# Fitting a nanobody to a helical face of a HEAT repeat protein

The surface covered by this nanobody is a patch of helices and connecting loops, largely hydrophobic with some charged side chains. It belongs to a HEAT repeat domain-containing protein from Actinomycetota, and the sequence may be just one domain. Every structure and outcome here was computed rather than measured.

Target: MAGNEDLEKLSSKELHDRAVKTAVRHGDVKFLWRLLTSIPAAEAAAGNLGESEADIKYVLPMLDDYIHAGDGEIAEVLRPFYLEYLTEHS

Starting nanobody: QVQLVESGGGLVQPGGSLRLSCAASGFLSDSFALSWVRQAPGEGFEWVSSIFGDGTTYDGDSAKGRFTTSRDDAKNTLYLQMSNLQPEDTGVYYCATLGFDDNYRLEASWGQGTQVTVSS

Computed backbone of the complex, before any changes:
Amino acid sequence: MAGNEDLEKLSSKELHDRAVKTAVRHGDVKFLWRLLTSIPAAEAAAGNLGESEADIKYVLPMLDDYIHAGDGEIAEVLRPFYLEYLTEHS
Amino acid sequence: QVQLVESGGGLVQPGGSLRLSCAASGFLSDSFALSWVRQAPGEGFEWVSSIFGDGTTYDGDSAKGRFTTSRDDAKNTLYLQMSNLQPEDTGVYYCATLGFDDNYRLEASWGQGTQVTVSS
């Protein structure tokens, strides 16, 4: 059935997993980098990142942890990115 | 494990050109995109460009028309040829890999970065 899903009912982890899988399938490095480069701002908005931790040298290891997990406060902040992407590519 | 080392940064005047290199050691699979990402002081990170093993390139908005990304598989090296540089191009340029395994888990490796300063 090629019906529409109610994406807004999905958990942030499910949205993450679907968005990443879709982007990988299409070779969409633009979306993947847009997502990854938004994480430092999302961490700052959540109150988890100080000024000294804004340097990419300190943020890059956190990206690996987030990429593998796809959940938690960061995934919640990034929901609009997932929703926008899946709406445009589903 | 892939180790990435950037070089070629420096001070250049507006309108100038610069060629960055990224030497990769270790094995790179065809599923990995090699990428350039930059960060200006006090700014967020910006994706610049990517290139896949088959030579296909994808450019960010700031790179289109001015920067050319290439790779030399024999030397396992990624290049960024930058032209018509402007002060807003100032920042630290990072080389990175972006790939995934059979379970769609993303994998990334990052270089230390090389400073590009565009100033008159």

Numbering runs sequentially along each chain, without an antibody scheme. All substitutions were in the nanobody, each mutant being built on the best design so far, the incumbent.

## 1. Positions 50, 58, 96 and 104

Changing Ser50 to Gly, Tyr58 to Leu, Ala96 to Ser and Tyr104 to Phe sharply reduced predicted target engagement. In CDR2, Ser50 and Tyr58 had rested on the target's Val29; in CDR3, Ala96 had met target Trp33 and Tyr104 target Val24. The mutant had no reliable pose, and no single substitution could be blamed.

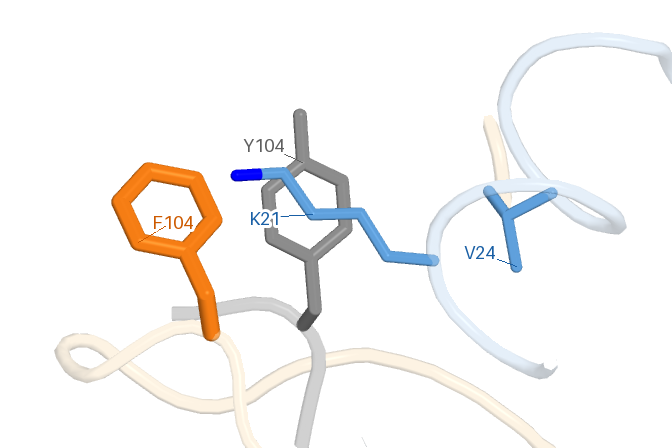
Tyr104 to Phe near target Lys21 and Val24, with the old side chain gray, the new one orange and target residues blue. Here and below, any dashes link polar atoms that lie close in one sampled model; the discussion ignores those that don't recur across predictions.

## 2. Positions 105 and 108

Arg105 to Ser with Ala108 to Leu, both in CDR3, seemed favorable to predicted binding. Serine gave up arginine's contact with target His68. But where alanine had only grazed target Asp64, leucine reached the target's Trp33, Leu36 and Leu63. Burying that greasy patch was a plausible source of the gain, though neither substitution was tested alone. This mutant became the incumbent.

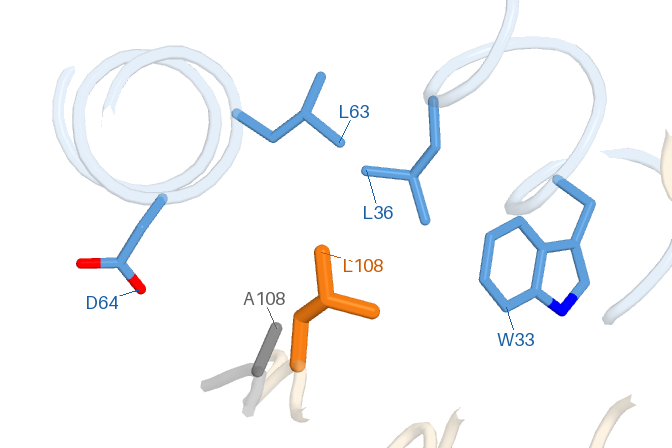
Ala108 to Leu among target Trp33, Leu36, Leu63 and Asp64.

## 3. Positions 52, 98, 100 and 108

With Phe52 to Ile, Leu98 to Tyr, Phe100 to Gly and Leu108 to Val, the binder was predicted to grip worse. Tyr98 kept leucine's contacts with target Leu32 and Trp33, reached Leu36 and hydrogen-bonded to Trp33. However, Ile52 hardly met target Val29, Gly100 lost target Val24 and Leu32, and Val108 fell short of the patch leucine had covered. The lost hydrophobic packing probably outweighed the additions.

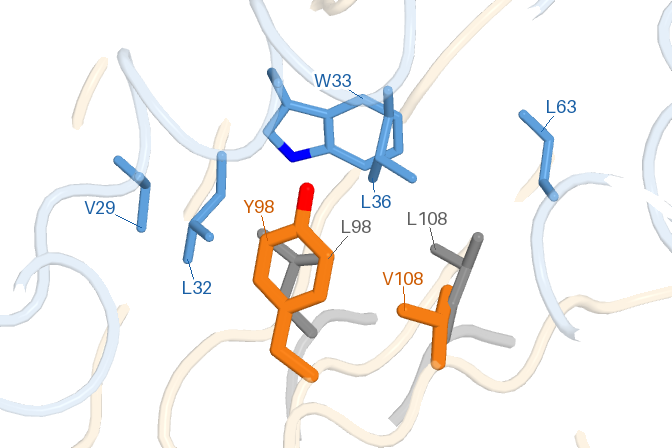
Leu98 to Tyr and Leu108 to Val near target Leu32, Trp33, Leu36 and Leu63.

## 4. Position 35

So here was the deal with Ser35 to Asn: predicted binding stayed about the same. Both small, neutral side chains at this CDR1 position lay against target Trp33 and hydrogen-bonded to it, so asparagine apparently did serine's job. The incumbent stayed.

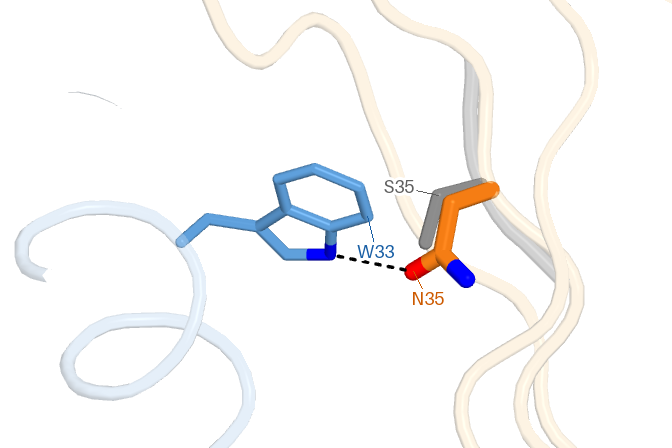
Ser35 to Asn beside target Trp33.

## 5. Position 52

Phe52 to Leu left predicted engagement comparable to the incumbent's. The CDR2 ring had lain across target Gly27 and Val29, which the smaller leucine merely brushed. Close packing here seemed dispensable, but the substitution earned no place.

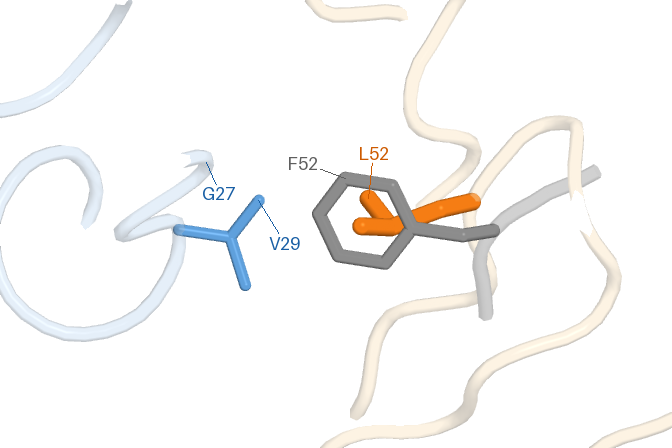
Phe52 to Leu near target Gly27 and Val29.

## 6. Positions 52 and 98

Phe52 to Tyr with Leu98 to Tyr appeared strongly unfavorable to predicted binding, and no dependable pose emerged. The first added a hydroxyl near target Gly27 and Val29; the second put a larger ring where leucine had fitted against target Leu32 and Trp33. Crowding was possible, although Tyr98 had found room in mutant 3 alongside smaller neighbors.

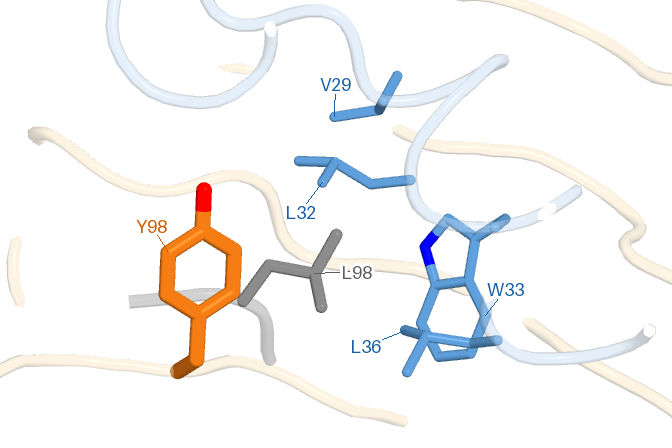
Leu98 to Tyr, overlaid on the incumbent's pose, near target Leu32, Trp33 and Leu36.

## 7. Positions 35 and 104

With Ser35 to Asp and Tyr104 to Gln, the modelled grip was far worse, and the binder could not be placed with confidence. Aspartate resembles the tolerated asparagine, but its charge may have been costly to bury against target Trp33. Glutamine removed a ring that had rested on the target's Lys21, Val24 and Arg25. Either could have been responsible.

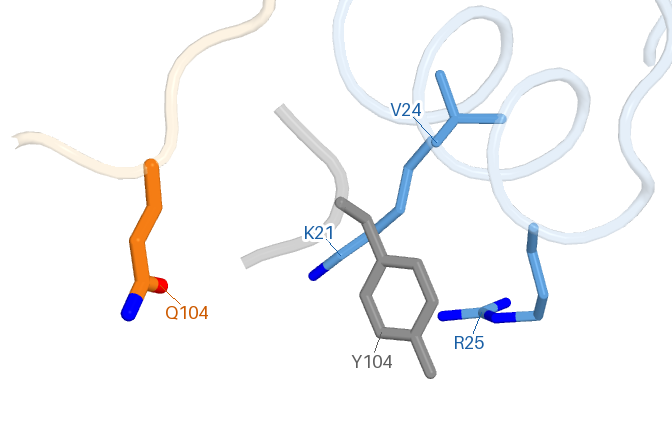
Tyr104 to Gln, overlaid on the incumbent's pose, near target Lys21, Val24 and Arg25.

## 8. Position 103

The Asn103 to Thr mutant was expected to bind about as well as the incumbent. Neither side chain at this CDR3 position touched the target consistently. The neighboring Tyr104 slipped off target Val24 and Arg25 at no evident cost, and the incumbent was kept.

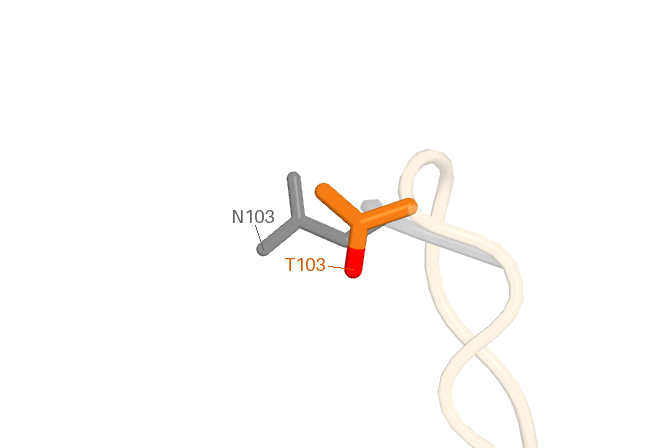
Asn103 to Thr, with no target residue close enough to draw.

## 9. Position 50

Ser50 to Tyr cut predicted engagement drastically, leaving no trustworthy pose. This time one substitution was solely responsible. Serine had sat against target Val29, and a bulky aromatic ring there probably kept the two surfaces from closing.

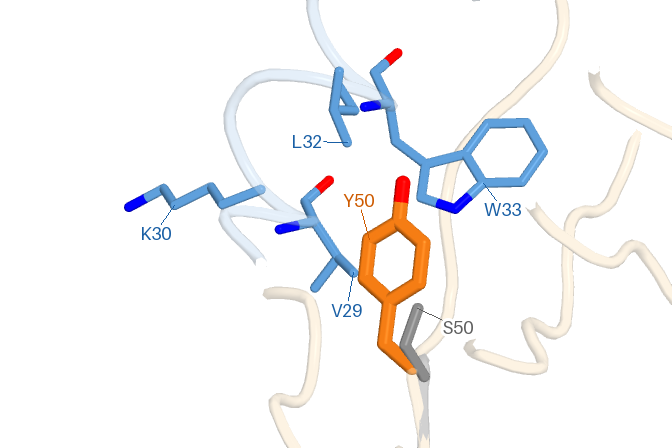
Ser50 to Tyr, overlaid on the incumbent's pose, near target Val29, Lys30 and Trp33.

## 10. Positions 35, 96, 100 and 106

Together, Ser35 to Gly, Ala96 to Lys, Phe100 to Val and Leu106 to Arg looked highly unfavorable to computed binding. No convincing pose was found. Glycine removed the side chain bonded to target Trp33, and valine shrank one that had covered target Val24 and Leu32. Lysine and arginine brought long, charged chains to hydrophobic spots: Ala96 had faced target Trp33, and Leu106 target Val24, Leu32 and Ile67. Any of these might have hurt.

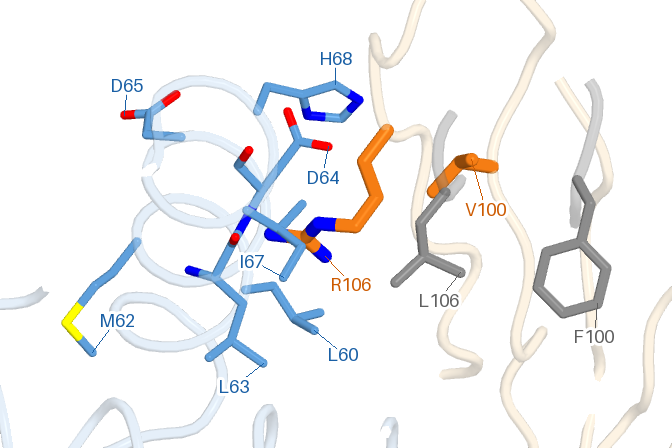
Leu106 to Arg and Phe100 to Val, overlaid on the incumbent's pose, with target Leu63, Asp64, Ile67 and His68.

## 11. Position 50

With Ser50 to Gln, the binder's predicted grip was much weaker and its position uncertain. Glutamine is polar like serine but longer, so, as with tyrosine, limited room beside target Val29 was the likely problem. Glycine had also fared badly here, though only in combination.

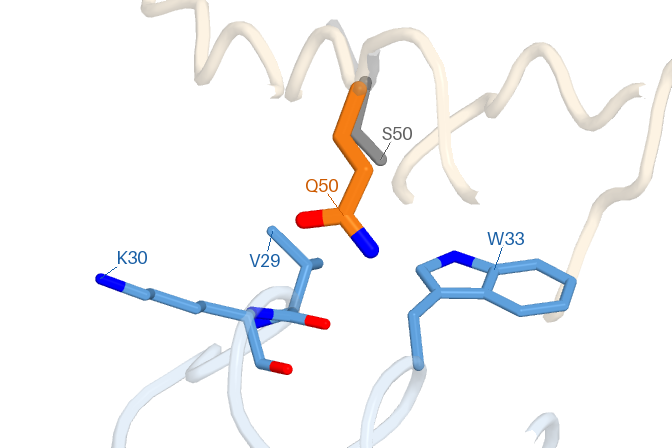
Ser50 to Gln, overlaid on the incumbent's pose, near target Val29, Lys30 and Trp33.

## 12. Positions 35, 52, 98 and 108

Here was the deal with Ser35 to Arg, Phe52 to Trp, Leu98 to Tyr and Leu108 to Ile: far worse predicted binding, with no settled pose. Positions 35, 98 and 108 had all touched target Trp33, so adding charge, bulk and different branching at once may have spoiled that fit. Tryptophan also enlarged the ring facing target Val29.

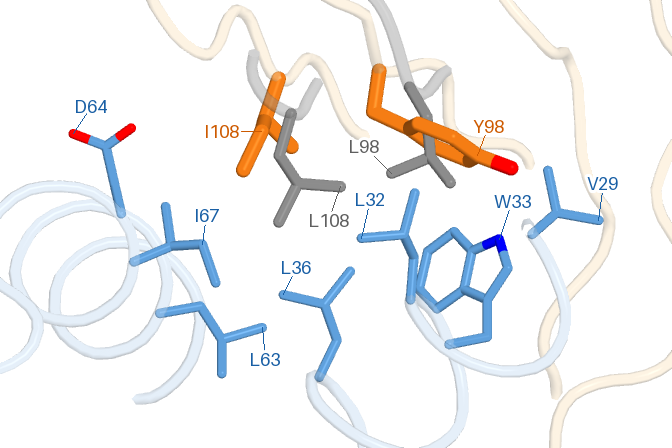
Leu98 to Tyr and Leu108 to Ile, overlaid on the incumbent's pose, near target Leu32, Trp33, Leu36 and Leu63.

## 13. Positions 52 and 58

Predicted engagement with Phe52 to Leu and Tyr58 to Met was on a par with the incumbent's, so neither was kept. Leucine again only skimmed target Val29, while methionine preserved tyrosine's contact with it. The binder's Ala33 moved onto that valine as Ser50 came off. Neither aromatic ring appeared essential.

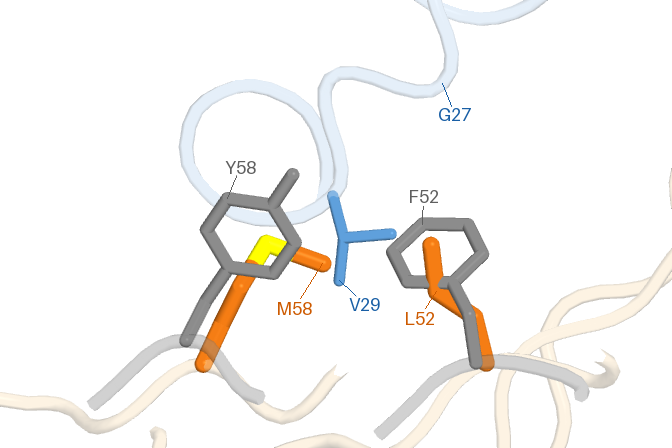
Phe52 to Leu and Tyr58 to Met near target Gly27 and Val29.

## 14. Positions 35, 52, 96 and 98

Ser35 to Ile, Phe52 to Pro, Ala96 to His and Leu98 to Glu seemed very unfavorable to predicted binding and gave no credible pose. Around target Trp33, isoleucine removed a hydrogen-bonding group, histidine added bulk and glutamate replaced hydrophobic packing with charge. Proline may also have distorted CDR2. Their effects could not be separated.

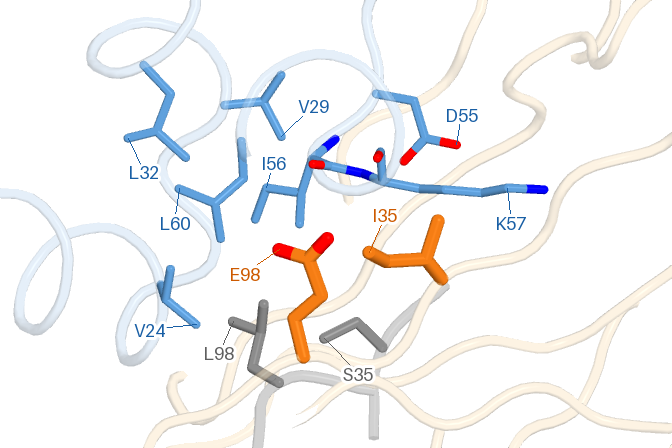
Leu98 to Glu and Ser35 to Ile, with target residues including Val24, Val29, Leu32 and Ile56.

## 15. Position 107

With Glu107 to Ile, the binder was predicted to grip better, making it the new incumbent. Neither residue at this CDR3 position made lasting contact with the target. Elsewhere, the binder's Phe32 gained target Gly27, while Phe100 lost target Leu32 and Leu106 lost its backbone hydrogen bond to target His68. These contacts did not explain the gain; an effect on loop shape or charge was possible.

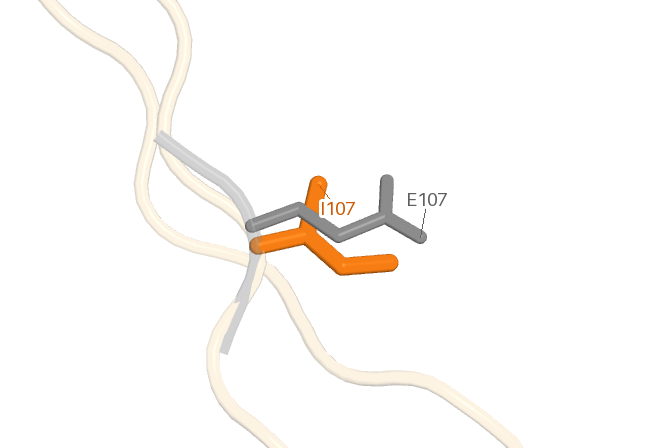
Glu107 to Ile, with no target residue close enough to draw.

## 16. Positions 35, 56, 58 and 105

The mutant combining Ser35 to Asn, Thr56 to His, Tyr58 to Glu and Ser105 to Arg was predicted to bind better and became the incumbent. Asn35 kept the hydrogen bond to target Trp33, Glu58 still met target Val29, and the binder's His56, like threonine, stayed clear. The restored Arg105 lay against target His68 and hydrogen-bonded to it. In the framework, Gln39 gained a hydrogen bond to the backbone of target Ile56, and Phe45 reached target Trp33 and Leu36. Arginine may have helped, but no mutant isolated it.

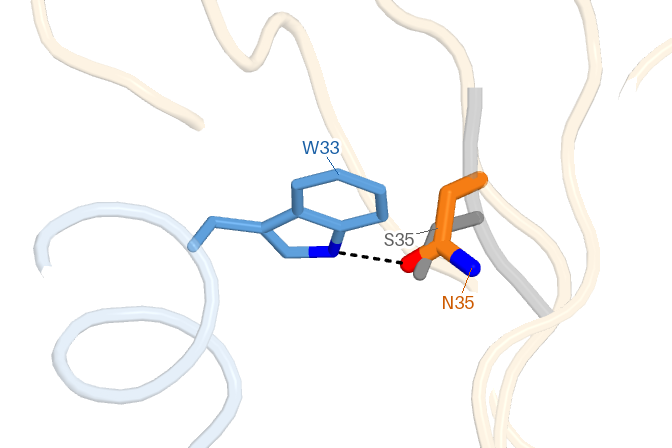
Ser35 to Asn next to target Trp33.

## The overall best design

Mutant 16 was the best, with far better predicted binding than the start, although its modelled interface was only moderately confident. It carried Ser35 to Asn, Thr56 to His, Tyr58 to Glu, Glu107 to Ile and Ala108 to Leu, with position 105 back at arginine.

Final nanobody: QVQLVESGGGLVQPGGSLRLSCAASGFLSDSFALNWVRQAPGEGFEWVSSIFGDGHTEDGDSAKGRFTTSRDDAKNTLYLQMSNLQPEDTGVYYCATLGFDDNYRLILSWGQGTQVTVSS

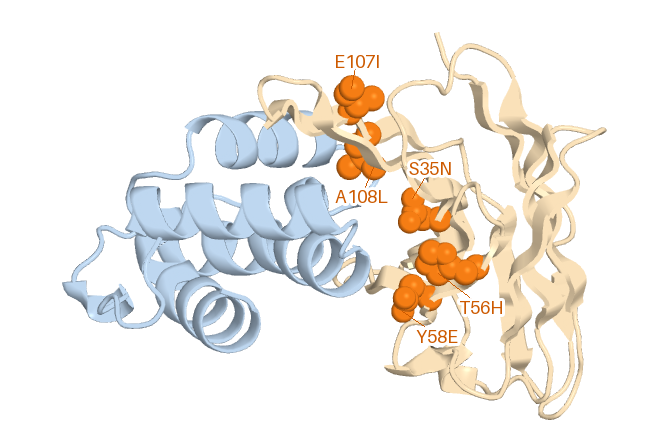
The final complex, with the target pale blue, the binder pale orange and side chains differing from the start as orange spheres.

## What this target wants

The predictions favored a close, mostly hydrophobic fit around target Trp33. On the binder, that meant neutral, hydrogen-bonding Ser or Asn at 35, small Ala at 96, and Leu at 98 and 108. Phe100, Tyr104 and Leu106 covered the neighboring helical surface, and Arg105 could reach target His68. Framework residues Val37, Gln39, Phe45, Trp47, Tyr94 and Trp110 also carried the interface, though none was varied.

Beside target Val29, the predictions favored Ser at binder position 50, while 52 tolerated Leu and 58 accepted Met or Glu in combination. At 107, away from the interface, they preferred Ile to Glu.

The clearest thing to avoid was a larger side chain at 50. Charge at 35, 96, 98 or 106, Tyr at 98, and smaller residues at 100 or Val at 108 also accompanied weaker predicted binding, but only alongside other substitutions, so those warnings are less certain.